Student: The target is a uracil DNA glycosylase superfamily protein from Alteromonadales: MIDFYTSLESKLIGFDGGNIRSPLWFSGLEWGSSDEKITANITRPTYSIANFDVPYLSKEWKDETPQFFKWQFDQKIAKLLCRVFDFEGGYKEYMREKYCEADSNEFKVNLFPLPAPQIDKWSAEHIELTKTRIKYHYQTYCAQYRFKLLHALVNEFKPKVIVCFGRGYMEEFKLAFWGEGSPASLTETEFKIGERNIISVLSSNHATKLIVAPFLGRNLTANSDLDEIADIVKNIILSDSMGFQFSTCL

The starting design is a 63-residue minibinder: MKYEFNREALKKYLRKKRDRQTPMSDEDIEETVEFFEENAEFAAYLLQVLSGDNKDIVTPIDE

Backbone model:
């Protein structure tokens, strides 16, 4: 029963990957595509850092998975990334040449490691793999085991900001990345994006800031909305690089 | 430390918090209450983190 879940304390599985040393991470809830079998993501290549194997997407995998380039969620993240990092090739070139690769400008992870086509889907294959009939119990076990790993990785690599998608899971994002829901010096600043969207920028005594945004499906559909978010992210990354706590030039 | 759950408050929380994100039948909710009672230390911690004040749902039992 527990063998699947205890492995989550030491291995990132699912569609996680990219440059873990990046100042910018992204997190969703779970992998949304149903085009691949549940186990396909376990076989992705890794690179080693600090005795930990970090998964990434290879160009070979992208060549073998052309439907990946049609996934709206990842297209929007790539558009955001192009603006944050001033990438001139456009989002399609970014997805092909950089996105989630070992040398990318970002790292991407999800709260829940297994793919599902919708949040309310839990198949016989999920049950067999996890030995868990009720999806909420699977999510609770992930909070017990996987979030420990996520928190440890944030403490080790200290991204400046994690952009999290799913406002209904704000407390789960805090637990996963800060290890606690009510850290010292917690502040929340809300930004209205376009007409209908609200994002929250969360700061605390933890080094990493969290941005909690709506899911990128029907929300945040205009390129101008993505540009507003990208500018907020860019300001966080650039302002922290001014080095108040350390002056290595002394 | 041991914990006692207010089963009706927990069911109310589970219906409100999870129905929109991970729907559960009434039978699933009953089974989830039992799951929390069987894993009480972690469940109490998780509820404190996710809901803030969990005093209406879970109470520690001291000797």
């Amino acid at each position: 029963m527990i063998d699947f879940y205890t492995s989550l304390e030491s291995k990132l599985i699912g569609f996680d990957g990219g440059n873990i040393r990046s100042p910018l991470w992204f997190s969703g809830l779970e992998w949304g595509s149903s085009d691949e079998k549940i186990t396909a993501n376990i076989t992705r290549p890794t690179y080693s850092i600090a005795n930990f194997d970090v998964p990434y997407l290879s160009k070979e995998w992208k060549d073998e998975t052309p439907q990946f380039f049609k996934w709206q969620f990842d297209q929007k993240i790539a558009k955001l990334l192009c603006r944050v990092f001033d990438f001139e090739g456009g989002y399609k070139e970014y997805m092909r040449e950089k996105y989630c690769e070992a040398d990318s400008n970002e790292f991407k992870v999800n709260l829940f490691p297994l793919p599902a086509p919708q949040i309310d889907k839990w198949s016989a294959e999920h049950i067999e793999l996890t030995k868990t009939r009720i999806k909420y119990h699977y999510q609770t076990y992930c909070a017990q085991y996987r979030f420990k790993l996520l928190h440890a990785l944030v403490n080790e690599f200290k991204p400046k900001v994690i952009v999290c998608f799913g406002r209904g899971y704000m407390e789960e994002f805090k637990l996963a990345f800060w290890g606690e829901g009510s850290p010292a010096s917690l502040t929340e600043t809300e930004f209205k994006i376009g007409e209908r969207n609200i994002i929250s920028v969360l700061s605390s005594n933890h080094a990493t800031k969290l941005i909690v945004a709506p899911f990128l499906g029907r929300n945040l559909t205009a390129n101008s909305d993505l540009d507003e978010i990208a500018d907020i992210v860019k300001n966080i990354i650039l302002s922290d690089s001014m080095g108040f706590q350390f002056s290595t030039c002394l | 430390m041991k914990y006692e759950f207010n089963r009706e408050a927990l069911k109310k929380y589970l219906r409100k918090k999870r129905d929109r994100q991970t729907p559960m039948s009434d039978e699933d909710i009953e089974e989830t209450v039992e799951f929390f009672e069987e894993n009480a230390e972690f469940a109490a911690y998780l509820l404190q983190v996710l809901s803030g004040d969990n005093k209406d749902i879970v109470t520690p039992i001291d000797e």

How does it sit?

Tutor: The structures here are computed, so every effect on binding is a prediction, not a measurement. Three binder helices meet the target. Binder L14, M24, T32 and F36 gather around target Y136, while helix 3 reaches target L175. Every residue numbered above 100 is the target's.

Student: What does D28M do in helix 2?

Tutor: It is predicted to be harmless, with no gain, so the start remains the incumbent. Methionine gives up the salt bridge to target R133 but still rests against I134, suggesting that this bridge is dispensable.

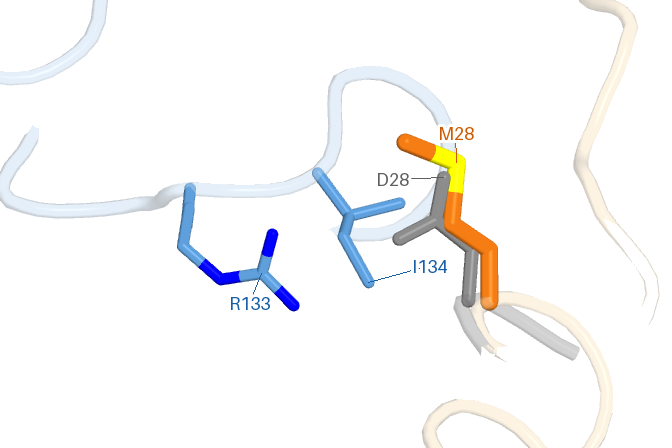
D28M beside target R133 and I134, with the old side chain gray, the new one orange and target residues blue. In every panel, a dashed line is a polar contact in that particular model; a bond that most other predictions lack is treated as absent in the text.

Student: And Y13F/P23E/A40G/F42L?

Tutor: That variant scores below the incumbent. Loop residue P23 lies against target D120, where glutamate brings like charges together. In helix 3, leucine loses F42's contact with A143, and glycine may loosen the helix. Any of these could contribute.

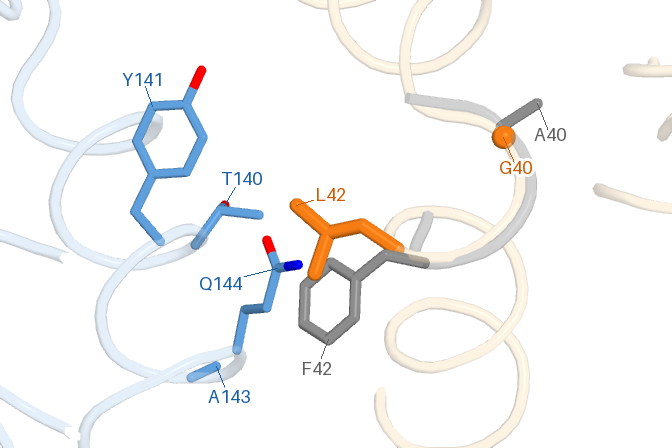
F42L and A40G with target T140, Y141, A143 and Q144.

Student: How about R18Y/P23I/V49L/K55E?

Tutor: The modelled interface deteriorates. In helix 1, tyrosine keeps R18's contact with target Y136 but cannot replace its salt bridge to E172, and I23 only grazes D120. Those losses are plausible causes, since position 49 still meets L175 and position 55 has no steady partner.

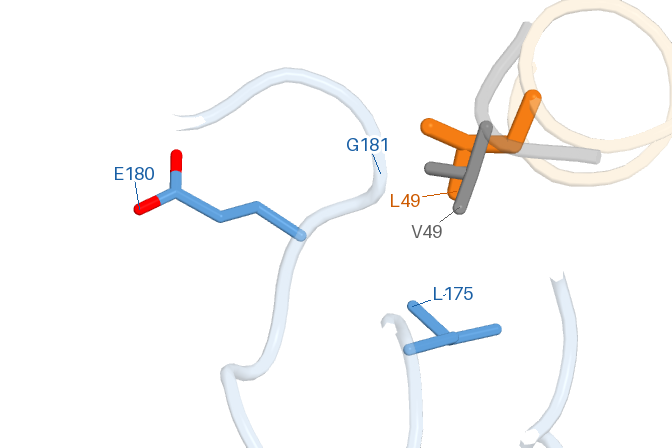
V49L near target L175, E180 and G181.

Student: What comes of Q21N/F35K/Y45Q/L46F?

Tutor: It is a poorer predicted binder. In helix 2, F35's ring spans target H137, T140 and Y141, whereas lysine meets only H137. Position 45 also leaves L175. N21 keeps the hydrogen bond to Y169 and F46 adds packing, apparently without compensating.

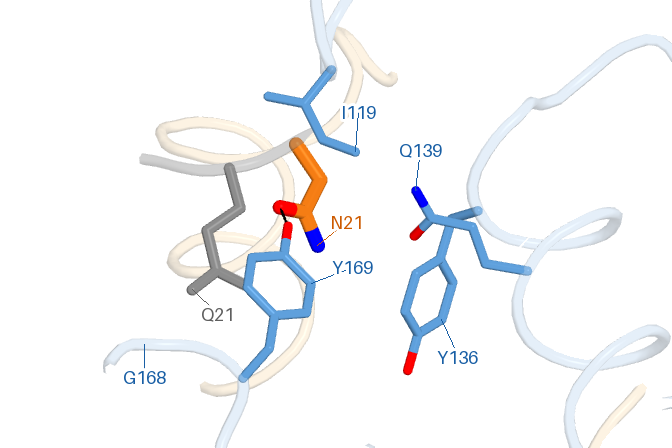
Q21N among target Y136, Q139, G168 and Y169.

Student: And Y13I/M24Y/T32L/F35Q?

Tutor: It scores far below the incumbent, with no reliable placement from which to read contacts. Leucine cannot supply T32's side-chain hydrogen bond to target H137, and glutamine removes F35's ring, so disruption along helix 2 is a reasonable guess.

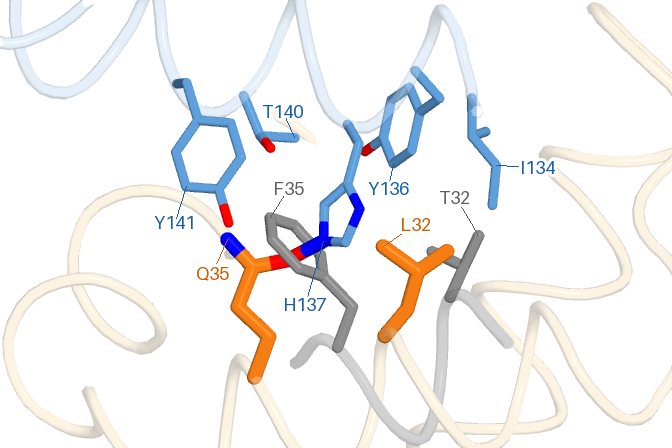
F35Q and T32L with target Y136, H137, T140 and Y141.

Student: What about E31L/F35H/F42Q/L50Y?

Tutor: It scores about level, and the incumbent stays. The binder shifts, losing E31's salt bridge to target R133 and L50's contacts with E171 and E172. New hydrogen bonds, including one from binder Q42 to Q144, may offset that.

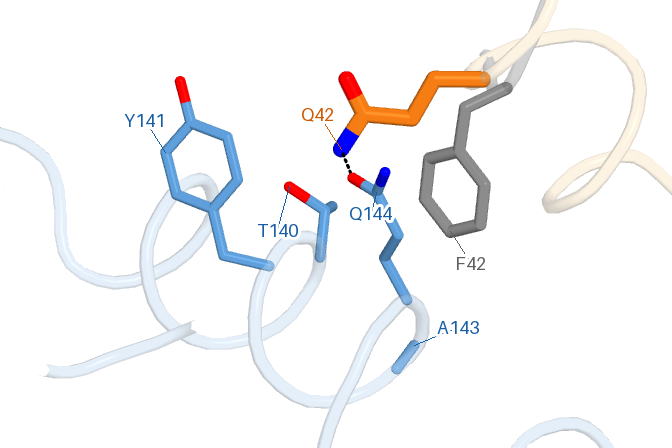
F42Q beside target T140, Y141, A143 and Q144.

Student: How does L14M/E31K/L46M/V49I fare?

Tutor: It is predicted to be very harmful. The hydrophobic swaps keep their partners, but E31K in helix 2 replaces the salt bridge to target R133 with neighbouring positive charges. Repulsion is the likeliest explanation, though that swap is not isolated.

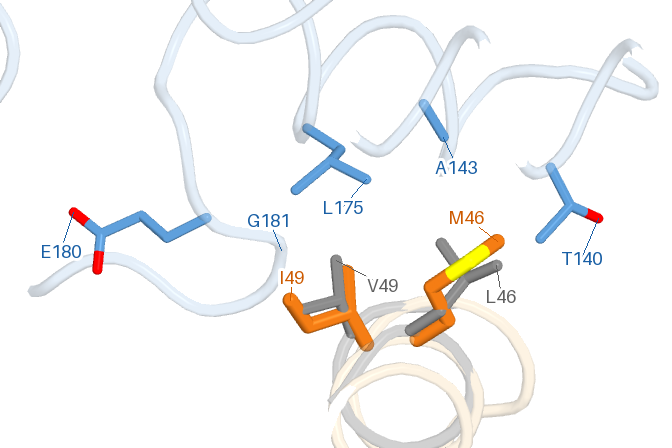
V49I and L46M with target T140, A143 and L175.

Student: And V49N alone?

Tutor: The modelled interface improves, making this the new incumbent. Like valine, asparagine in helix 3 lies against target L175, but its amide also hydrogen-bonds to the backbone of G181. A small polar side chain seems to suit this spot beside a target loop.

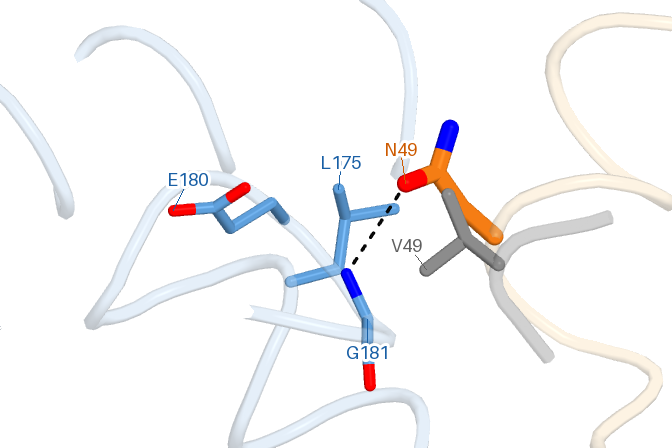
V49N near target L175, E180 and G181.

Student: What does K17Y/E31W/F42T/G52H do on that background?

Tutor: It scores below the incumbent. The aromatic swaps remove salt bridges from binder K17 to target E172 and from binder E31 to R133, and N49 loses its bond to G181. New hydrogen bonds, from Y17 to Q139 and T42 to Q144, seem insufficient.

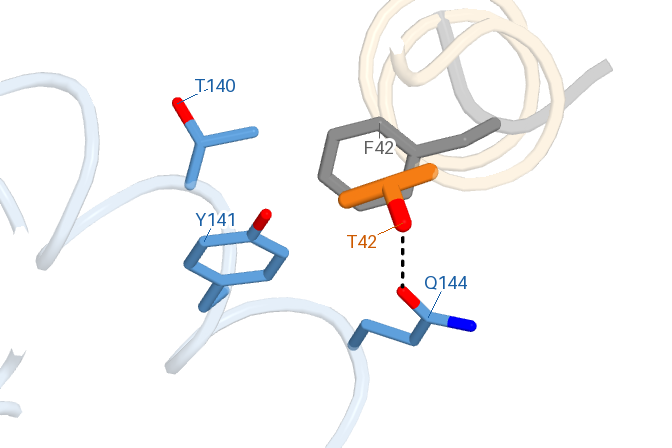
F42T beside target T140, Y141 and Q144.

Student: And K17V/R20K/T22V/D28E?

Tutor: This is a better predicted binder and becomes the incumbent. In the loop, V22 trades threonine's hydrogen bonds for packing against target Y136 and Q139. V17 stays on Y136, and binder Q21 gains a hydrogen bond to E172. Positions 17 and 28 lose their salt bridges, so nonpolar cover around Y136 may matter more, though no single swap can be credited.

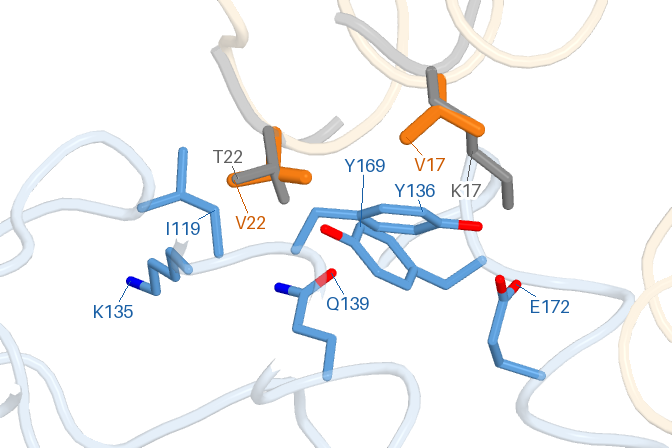
T22V and K17V with target K135, Y136, Q139 and E172.

Student: What about T32Q alone?

Tutor: The modelled interface deteriorates sharply, leaving no trustworthy pose. T32 in helix 2 nestles against target Y136 and H137 and hydrogen-bonds to the latter. Glutamine is polar too, but longer, so the site probably needs threonine's compact shape.

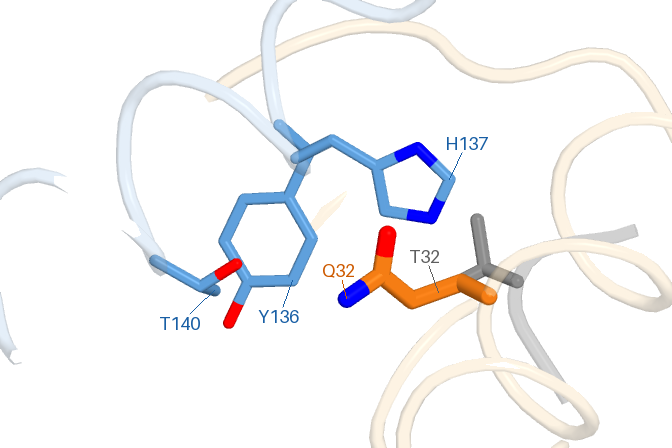
T32Q with target Y136, H137 and T140.

Student: How does Y13F/Q21K/F42L/L50V compare?

Tutor: It roughly ties and is not carried forward. In helix 1, K21 forms a salt bridge with target E172 in place of glutamine's hydrogen bonds. L42 and V50 preserve the earlier packing, but binder V22 slips off Y136 and Q139. Gains and losses may cancel.

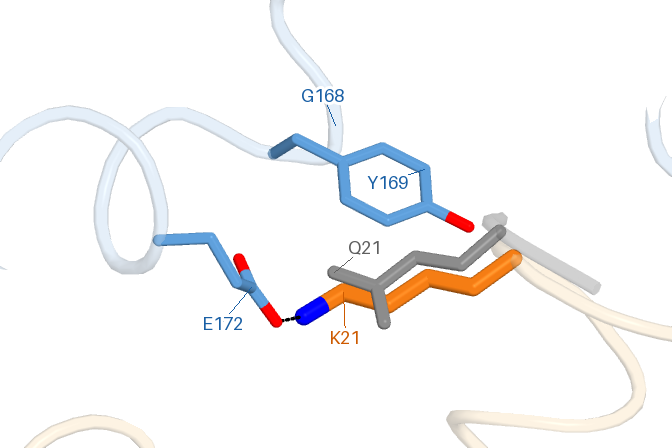
Q21K beside target G168, Y169 and E172.

Student: And V17Y/V22L/E31Q/F35Y?

Tutor: That set is predicted to be harmful. Y17 hydrogen-bonds to target E172 and Y35 to T140, while L22 keeps valine's partners. However, binder Q21 loses its hydrogen bonds, perhaps displaced by Y17, and neutral Q31 cannot form the salt bridge to R133.

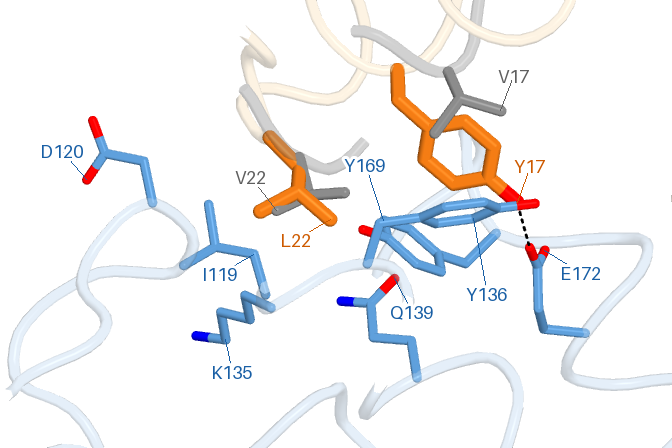
V22L and V17Y among target K135, Y136, Y169 and E172.

Student: What comes of Q21K/P23K/L50V/N54Y?

Tutor: It scores above the incumbent and replaces it. K21 pairs with target E172, and K23 adds a backbone hydrogen bond to D120, plausibly because lysine has the backbone NH that proline lacks. V50 retains only E171, and Y54 has no steady partner. Q21K and L50V also appear in a tied variant, which points toward P23K without proving it.

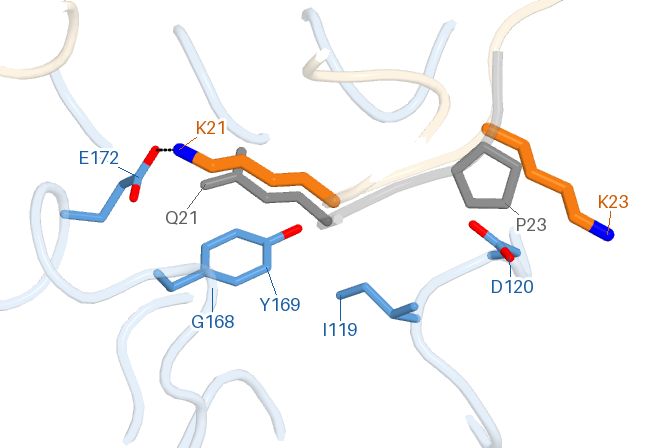
Q21K and P23K with target D120, Y169 and E172.

Student: How about K21H/T32F/F35L/N49R?

Tutor: It is a far poorer predicted binder, so the incumbent stays. Its pose is too uncertain to show new contacts. The swaps put at risk K21's salt bridge to target E172, F35's packing, and the hydrogen bonds from T32 to H137 and N49 to G181. Every variant that enlarges position 32 lacks a reliable pose, making bulky F32 the leading suspect, though the other swaps may contribute.

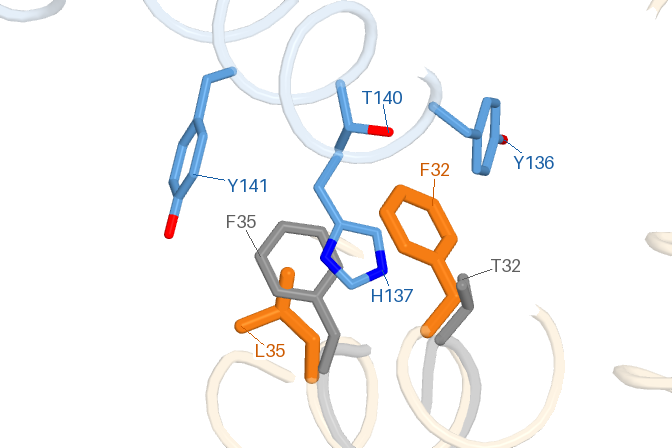
F35L and T32F, laid onto the earlier design's pose, with target Y136, H137, T140 and Y141.

Student: Which design is best overall?

Tutor: The one carrying K17V/R20K/Q21K/T22V/P23K/D28E/V49N/L50V/N54Y, a far better predicted binder than the start, with a confidently modelled interface: MKYEFNREALKKYLRKVRDKKVKMSDEEIEETVEFFEENAEFAAYLLQNVSGDYKDIVTPIDE

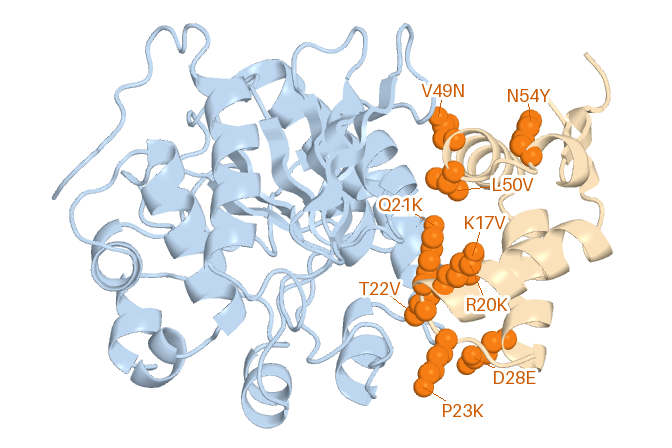
The final complex, with the target pale blue, the binder pale orange and side chains that differ from the start as orange spheres.

Student: So what does this target want?

Tutor: The predictions favor nonpolar side chains at binder positions 14, 17, 22, 24 and 36 around target Y136, with compact T32 bonding to H137. Phenylalanines at 35 and 42 cover the target helix from H137 to Q144, though some replacements appear tolerated.

Around that core, they favor matched polar partners: binder E31 for R133, K21 for E172, the backbone of K23 for D120, and N49 for the backbone of G181. They argue against enlarging position 32 and, less certainly because those swaps come in groups, against tyrosine at 17, a positive charge beside R133 or a negative one beside D120.